# Side chains at a helical interface: a minibinder for a bacterial XXXCH protein

The starting design is a 75-residue minibinder that lays its second helix across a bacterial GAK system XXXCH domain-containing protein, with its third helix alongside. Nothing here is measured in a lab: a prediction model supplies every structure and calls every effect.

Target: MLESKKRMSQYYSDLKSALEKGKGDPETIFRDFEKASRDFLGETGKVPREVGDDFLKQVARVGAKIKAGDLAGAREEYGALKDRKKSCHNEYKD

Starting design: SEDEIEELIAEAARAVKGAGGDAFDIVFLIAYLNDLEEILENNPGLSRRIKRKIRRQIRRLERAIDRLIREFRAQ

Modelled complex:
């Protein structure tokens, strides 16, 4: 239980390093991250279903690029998430 | 150690500040919340000061998570 939470956070950090700096084996790290994420989502009960579904869709997009050997594409999927979060100064758009 | 707990609290605070309302942000904020709750539950011997810091950060996480979930649903 605590182990799966630690694994998700640690593997996410490792995945970022693999995608940004070329450290480690991205396929192995991604597999571990995905499993830990699914375990966490199942254990917590606090993540709304629609949020968990969207999270896993984003994870799957990154994973598909990694499995295809397209690390540049995987970085783009990861980078698009960062840009969305950081670039929007227009809090009143909706 | 209490030093490690202080670092986790600081990480959680930075995550709240940087959260943009994406599903990734919400999941990771909930992960920080669960980590701090487990530390509080499993470590009754922590100093009163560190316990207070943990509880304060938990409430900050709860408020941010609730707001972000509402925003997520409004899309």
């Amino acid at each position: 239980m605590l182990e799966s939470k630690k694994r998700m956070s640690q593997y996410y950090s490792d995945l970022k390093s693999a995608l940004e700096k070329g450290k480690g084996d991205p396929e192995t790290i991604f597999r571990d991250f995905e499993k830990a994420s699914r375990d966490f989502l199942g254990e917590t009960g606090k993540v709304p279903r629609e949020v968990g579904d969207d999270f896993l869709k984003q994870v799957a997009r990154v994973g598909a690029k990694i499995k295809a050997g397209d690390l540049a594409g995987a970085r783009e999927e990861y980078g698009a998430l960062k840009d969305r979060k950081k670039s929007c100064h227009n809090e009143y758009k909706d | 150690s209490e030093d490690e707990i202080e670092e986790l609290i600081a990480e959680a605070a930075r995550a709240v500040k940087g959260a943009g309302g994406d599903a990734f942000d919400i999941v990771f904020l909930i992960a920080y919340l669960n980590d701090l709750e487990e530390i509080l539950e499993n470590n009754p011997g922590l100093s009163r000061r560190i316990k207070r810091k943990i509880r304060r950060q938990i409430r900050r996480l709860e408020r941010a998570i609730d707001r972000l979930i509402r925003e997520f649903r409004a899309q």

On binder helix 2, A23, F24, I26, V27, F28, I30 and A31 face a largely hydrophobic surface that includes target M8, Y12, F40, V47, V51 and F55. On helix 3, I69 meets target P48, and F72 lies against target E50, V51 and D54. Binder D25, E37, E38 and R73 form salt bridges with target K85, K46, K5 and E50, respectively.

Each step makes its swaps in the binder on the running best, initially the starting design.

## Step 1

Should we expect F24->S/I69->G to leave binding intact, or change it? The prediction is a large change for the worse. Binder F24 nestles among target Y12, F55, Q58, V59 and L81. Serine keeps only F55 and L81, hydrogen bonding to the latter's backbone, while glycine at 69 lets go of target P48. Both swaps remove hydrophobic surface, so either could be responsible.

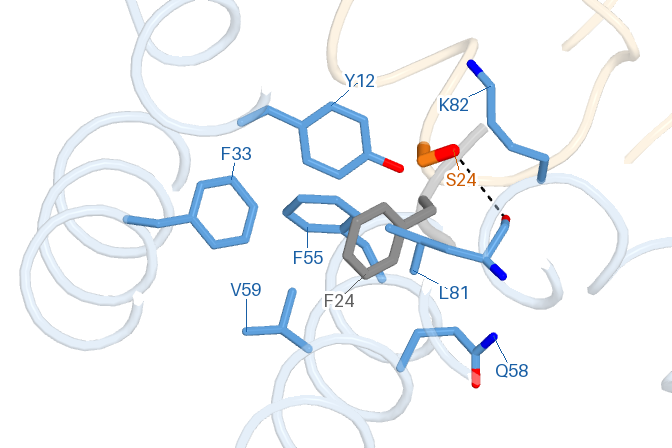
F24->S, with the old side chain gray, the new one orange and target residues, including Y12, F55 and L81, blue. Here and below, any dashes link polar atoms that lie close in one sampled model; the discussion ignores those that don't recur across predictions.

## Step 2

What is the expected outcome of D22->Q/F72->Y relative to the running best? Binding is likely comparable. Binder loop residue 22 moves from target K85 to R84. Tyrosine at 72 keeps a ring against target E50 and V51 and adds hydrogen bonds to D54 and the E50 backbone. These bring no net gain in this pairing, so the starting design stays.

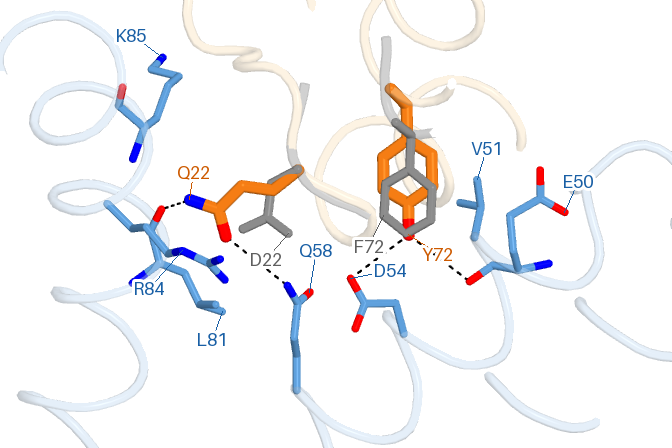
D22->Q/F72->Y with target E50, V51, D54, R84 and K85.

## Step 3

Is A23->I/R73->E likely to strengthen binding? No, it is predicted to weaken it greatly. Binder A23 fits against target V51, D54 and F55. The bulkier isoleucine trades D54 for Q58, and neighboring F24 loses target L81. Meanwhile, glutamate at 73 replaces a salt bridge to target E50 with a like charge. Crowding and repulsion are both plausible causes.

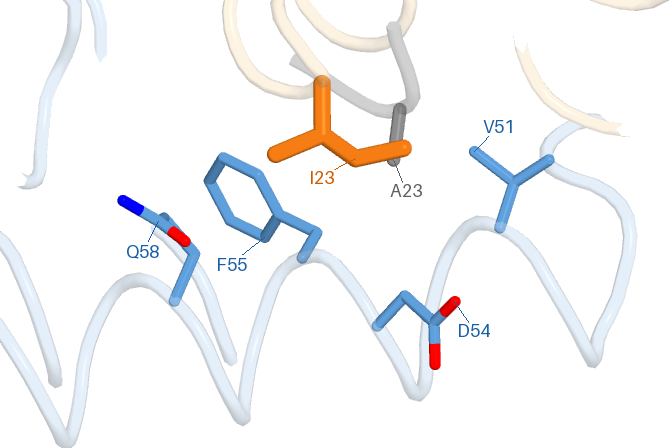
A23->I with target V51, D54, F55 and Q58.

## Step 4

With D35->Q, would you predict a stronger or weaker binder? Neither; it is comparable to before. Aspartate and glutamine at this helix 2 position both just graze target K5, so the charge seems to contribute little in this pose.

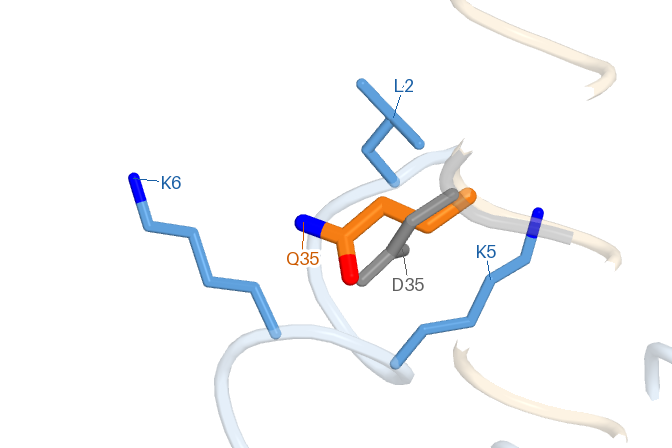
D35->Q with target L2, K5 and K6.

## Step 5

Does the D25->S variant bind more tightly than the running best? No, predicted binding is essentially unchanged. Serine gives up the salt bridge to target K85, and binder N34 loses its hydrogen bonds to target T44 and K46. These links appear dispensable, perhaps because water competes well for exposed polar groups.

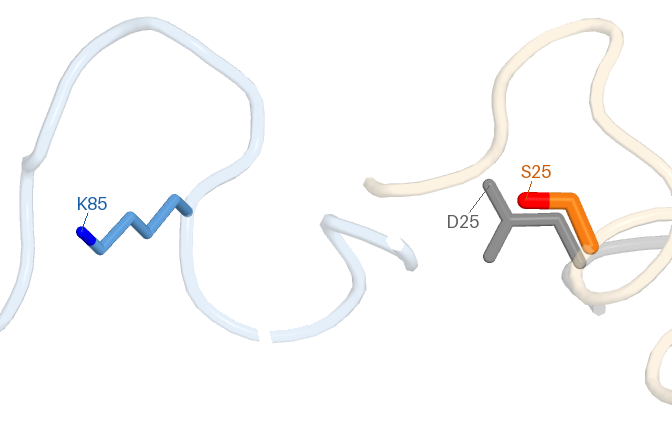
D25->S with target K85.

## Step 6

Should I26->K/F28->M leave binding intact, or change it? It changes it for the worse in the model. Lysine at 26 still reaches target V51 but brings a charge to a hydrophobic patch. The binder's F28 ring rests on target M8, Y12 and F33, whereas methionine only brushes K5, M8 and S9. Lost ring packing is a likely contributor, though the swaps are not separated.

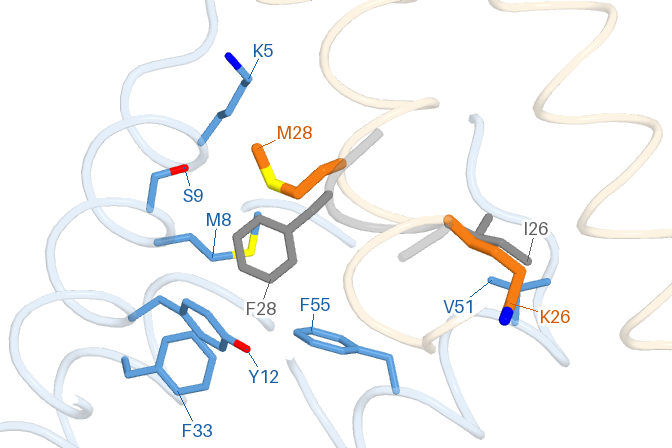
I26->K/F28->M with target M8, Y12, F33 and V51.

## Step 7

How is D25->Q/F72->V expected to compare with the running best? Binding is likely much impaired. Glutamine at 25 drops the salt bridge to target K85, and valine at 72 falls short of target E50, V51 and D54. Since step 5 loses that bridge harmlessly, suspicion falls on the missing ring.

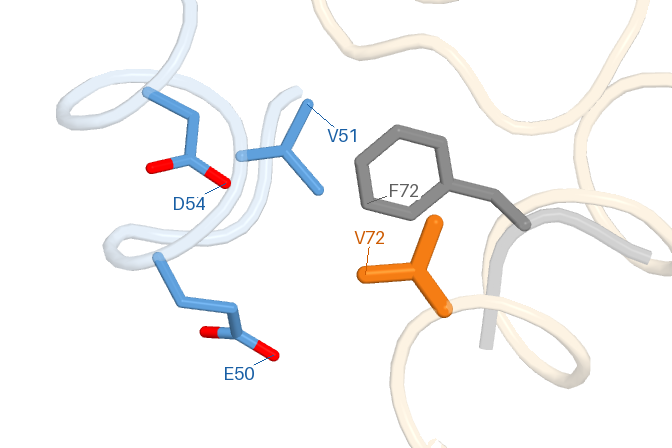
F72->V with target E50, V51 and D54.

## Step 8

Is F24->N/L33->K likely to strengthen binding? No, it probably weakens it. Asparagine retains only target F55 from the hydrophobic cluster around binder F24, and the pose shifts. Binder L33 has just a glancing contact with target K46, and lysine makes no lasting one. As in step 1, a small polar residue seems a poor substitute for the ring, although the partner swap may contribute.

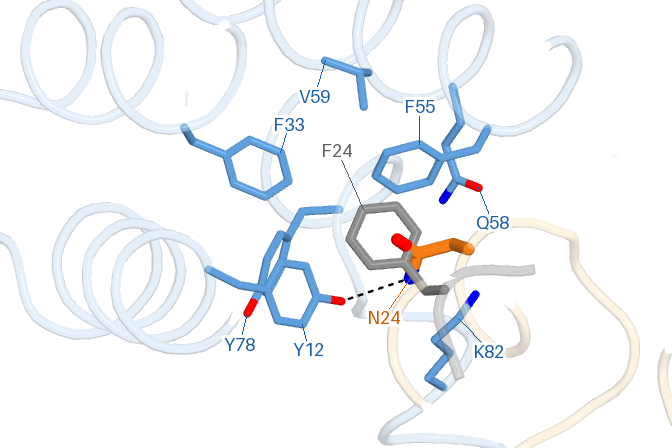
F24->N with target Y12, F55, Q58 and V59.

## Step 9

Would E38->N/F72->M give a stronger or weaker binder? Weaker, by prediction. Binder residue 38 exchanges its salt bridge with target K5 for contact with M1. Methionine at 72 holds target V51 and D54 but loses E50, and binder N34 sheds its hydrogen bonds. This pair alone cannot show which loss matters.

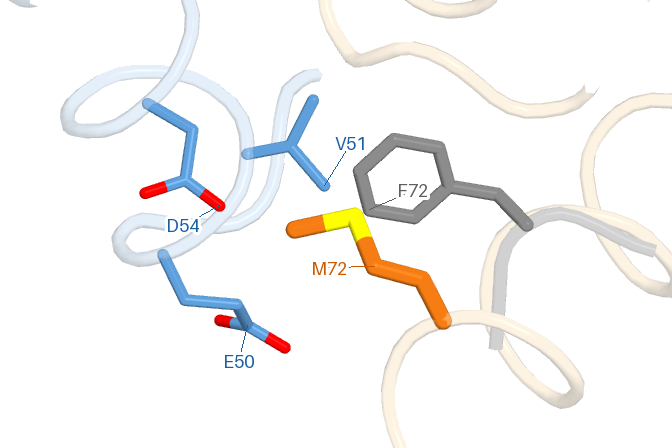
F72->M with target E50, V51 and D54.

## Step 10

Does the I26->F/L33->Q variant bind more tightly than the running best? No; predicted binding is far weaker, and the model cannot place the binder reliably. Beforehand, binder I26 sits against target V51 while L33 hardly engages the target. A ring may be too bulky at 26, but there are no trustworthy new contacts to confirm this.

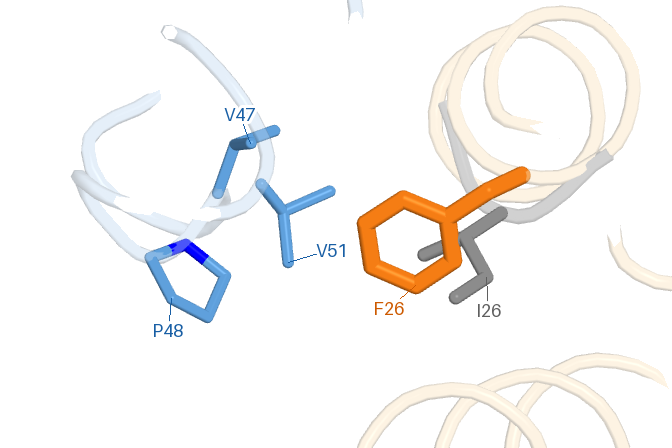
I26->F with target V47, P48 and V51.

## Step 11

Should we expect A23->S/L33->F to preserve binding, or change it? Predicted binding stays intact, with no gain to carry forward. Serine keeps alanine's contacts with target V51, D54 and F55 and adds hydrogen bonds to D54, Q58 and the F55 backbone. Phenylalanine at binder position 33, like leucine, only skims target K46. Alongside step 3, this suggests that smallness matters more than polarity at 23.

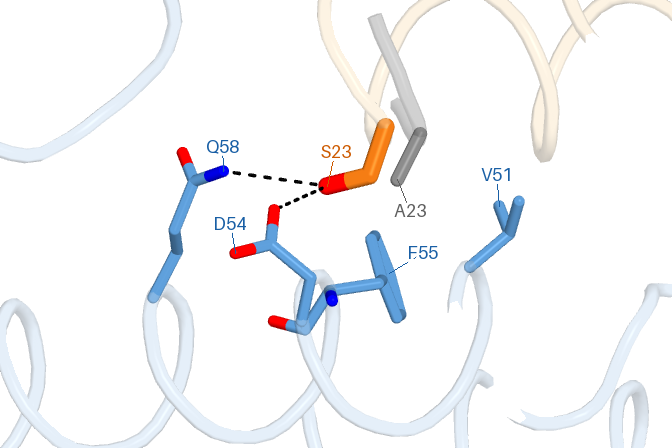
A23->S with target V51, D54, F55 and Q58.

## Step 12

What outcome is expected from F72->M alone? Binding is likely impaired relative to the running best. Methionine again touches target V51 and D54 but misses E50. This swap is therefore enough to account for step 9, and it suggests that a flexible hydrophobic chain cannot replace the broad face of a ring here.

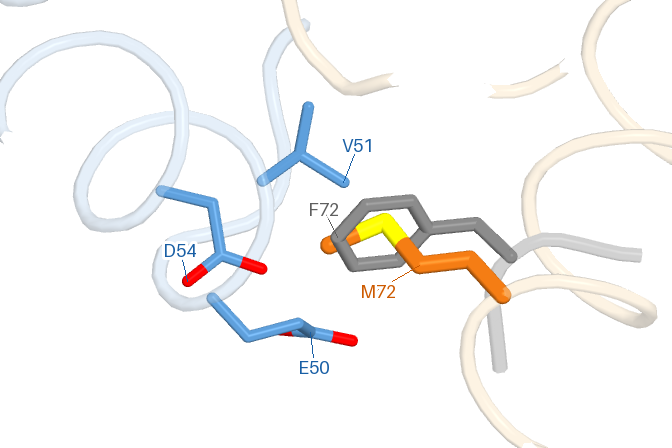
F72->M with target E50, V51 and D54.

## Step 13

Is D22->S/D35->E likely to strengthen binding? Yes, likely, and this becomes the running best. Serine in the binder's loop gives up firm contact with target K85 and lightly touches L81, K82, R84 and K85. Glutamate at 35 finds no steady partner. Elsewhere, binder F24 gains target K82 and F28 gains S9, while other contacts lapse, including E38's salt bridge. The contacts do not clearly explain the gain or assign it to either swap.

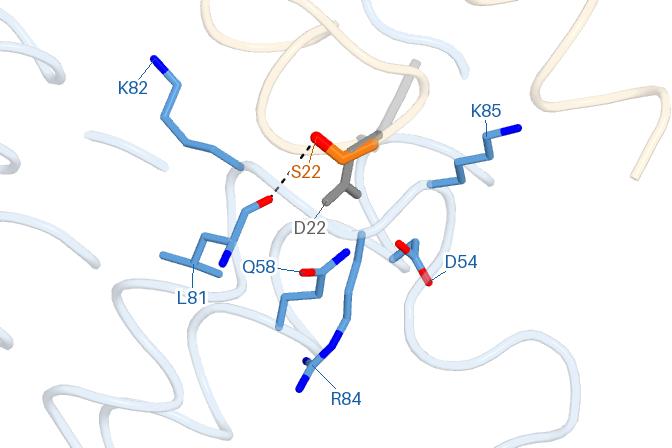
D22->S with target L81, K82, R84 and K85.

## Step 14

With V27->I/E37->V, would you predict a stronger or weaker binder? Weaker. Binder V27 sits among target M8, F40, L41 and F55, and isoleucine loses L41 while reaching V47 and V51. Valine at 37 abolishes the salt bridge to target K46. The cost could come from altered packing, the lost charge pair, or two β-branched side chains that suit helix 2 poorly in combination.

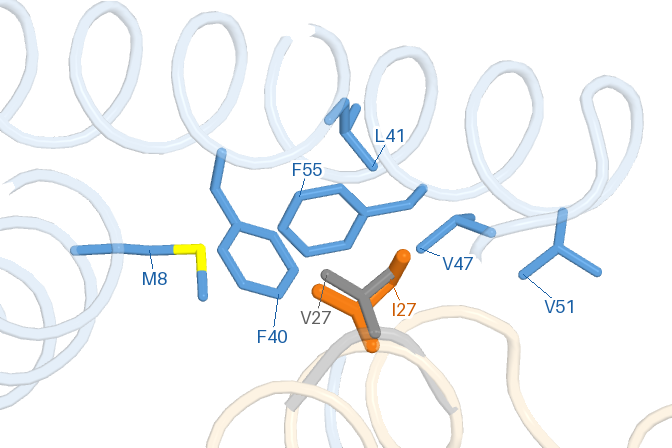
V27->I with target M8, F40, L41, V47, V51 and F55.

## Step 15

Does the E35->G variant bind more tightly than the running best? No; modelled binding is weaker. Neither residue holds a steady target contact, though binder N34 slips off target K46. Glycine may loosen helix 2, which would fit the tolerance of aspartate, glutamine and glutamate here.

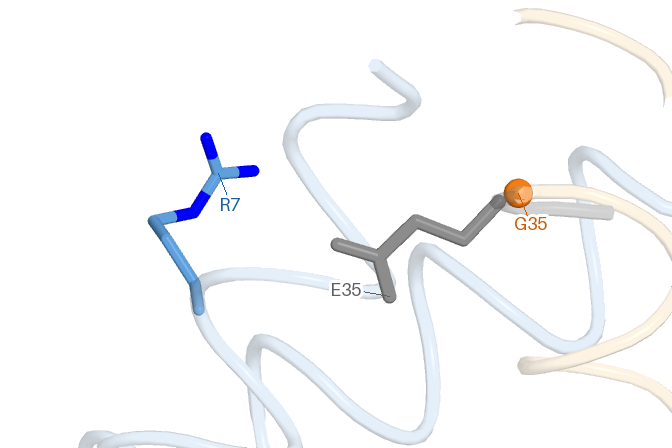
E35->G with target R7.

## Step 16

Should I26->K/F72->Q leave binding intact, or change it? The model predicts a sharp change for the worse. Lysine again keeps contact with target V51. In the running best, binder F72 covers target E50, V51, D54 and K86, but glutamine offers only a hydrogen bond to D54, and binder I69 leaves target P48. One polar link apparently cannot replace the ring, though the lysine may share the blame.

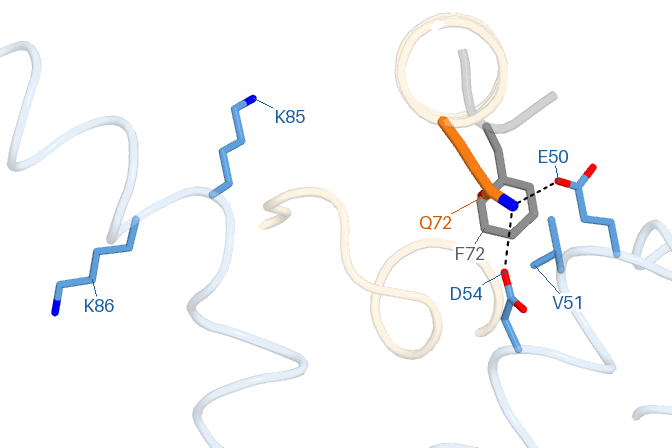
F72->Q with target E50, V51, D54 and K86.

## Step 17

What is the expected outcome of F28->Y? Binding is likely improved, making this the new running best. Tyrosine keeps the ring against target S9 and Y12 and gives up M8, which binder A31 picks up. A hydrogen bond forms between residue 28's backbone and target Y12, and binder N34 moves from target K46 to F40. The gain belongs to this swap, perhaps through better seating of helix 2, since the new bond does not use the added hydroxyl.

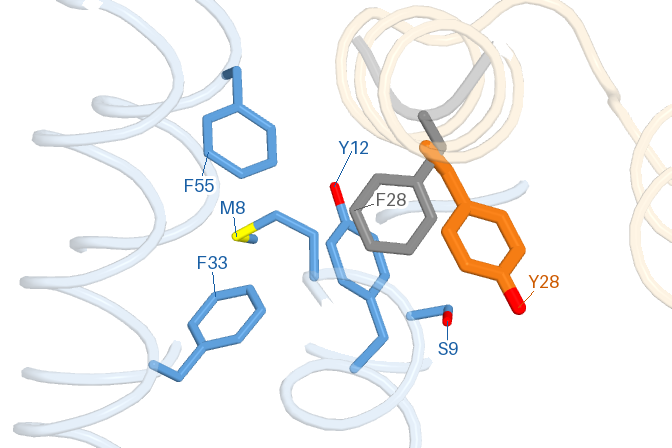
F28->Y with target M8, S9 and Y12.

## Step 18

Is D25->Y/F72->I likely to strengthen binding? No, it probably weakens it severely. Tyrosine at 25 settles against target K82, which aspartate only grazes. Isoleucine at 72, however, keeps just a faint touch on target D54, and the pose shifts. This fits the other losses that accompany a non-aromatic residue at 72.

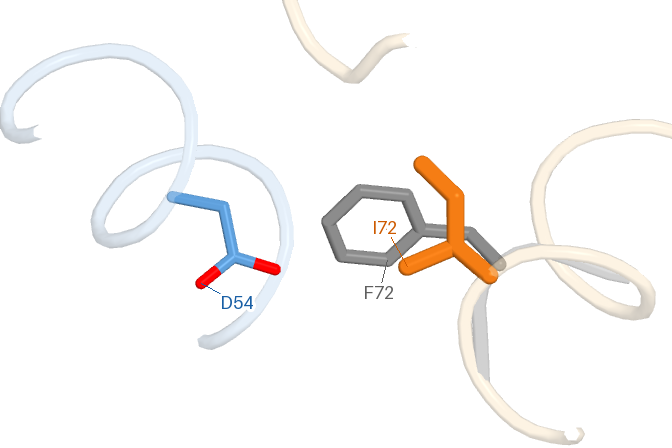
F72->I with target D54, the old binder laid onto the new pose.

## Step 19

Would S22->N/F72->Y give a stronger or weaker binder? Stronger, by prediction, and both swaps are kept. In the running best, binder S22 hydrogen bonds to the backbone of target L81; asparagine instead bonds to the K82 backbone and lies against that residue. Tyrosine at 72 loses target K86, keeps V51 and D54, and hydrogen bonds to D54 and the E50 backbone. Binder F24 also gains target Y78 and a backbone hydrogen bond to Y12. Because F72->Y brings no net gain in step 2, the benefit may depend on N22 or the intervening swaps.

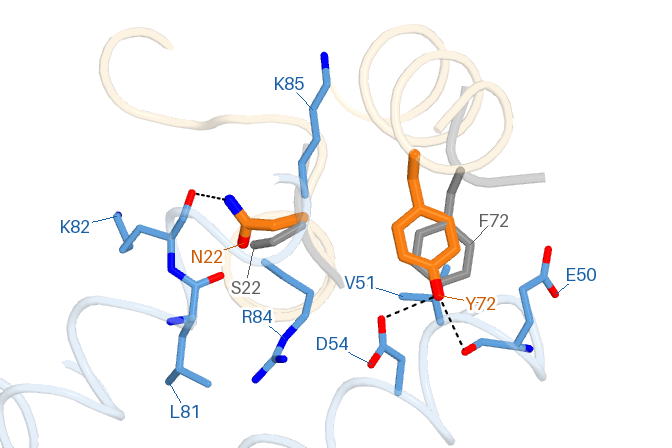
S22->N/F72->Y with target E50, V51, D54, L81 and K82.

## The resulting design

Step 19 gives the overall best, which carries D22->N/F28->Y/D35->E/F72->Y relative to the start. Its predicted binding is far better, and its interface is modelled confidently. In this pose, binder E35 forms a salt bridge with target R7, and helix 1 reaches target L2 and R7.

Final design: SEDEIEELIAEAARAVKGAGGNAFDIVYLIAYLNELEEILENNPGLSRRIKRKIRRQIRRLERAIDRLIREYRAQ

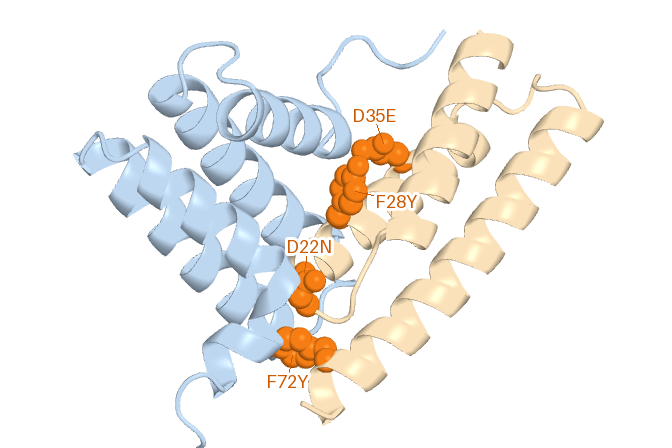
The whole final complex, with the target pale blue, the binder pale orange and side chains that differ from the start as orange spheres.

## What this target wants

The predictions favor aromatic rings at three binder positions: phenylalanine at 24 among target Y12, F55 and L81, tyrosine at 28 against S9 and Y12, and phenylalanine or tyrosine at 72 against V51 and D54. Single swaps support the choices at 28 and 72, while the case for 24 rests on pairs.

Around these rings, the better-predicted designs keep a small residue at 23, isoleucine at 26 and 69, and valine at 27. They also pair binder E37 with target K46 and R73 with target E50, and the best has asparagine at 22 bonding to the target backbone. All this evidence comes from paired swaps. The charge at 25 appears optional.

The predictions argue against a non-aromatic residue at 72 and glycine at 35. More tentatively, they disfavor small polar residues at 24, bulk at 23, lysine or phenylalanine at 26, and a negative charge facing target E50.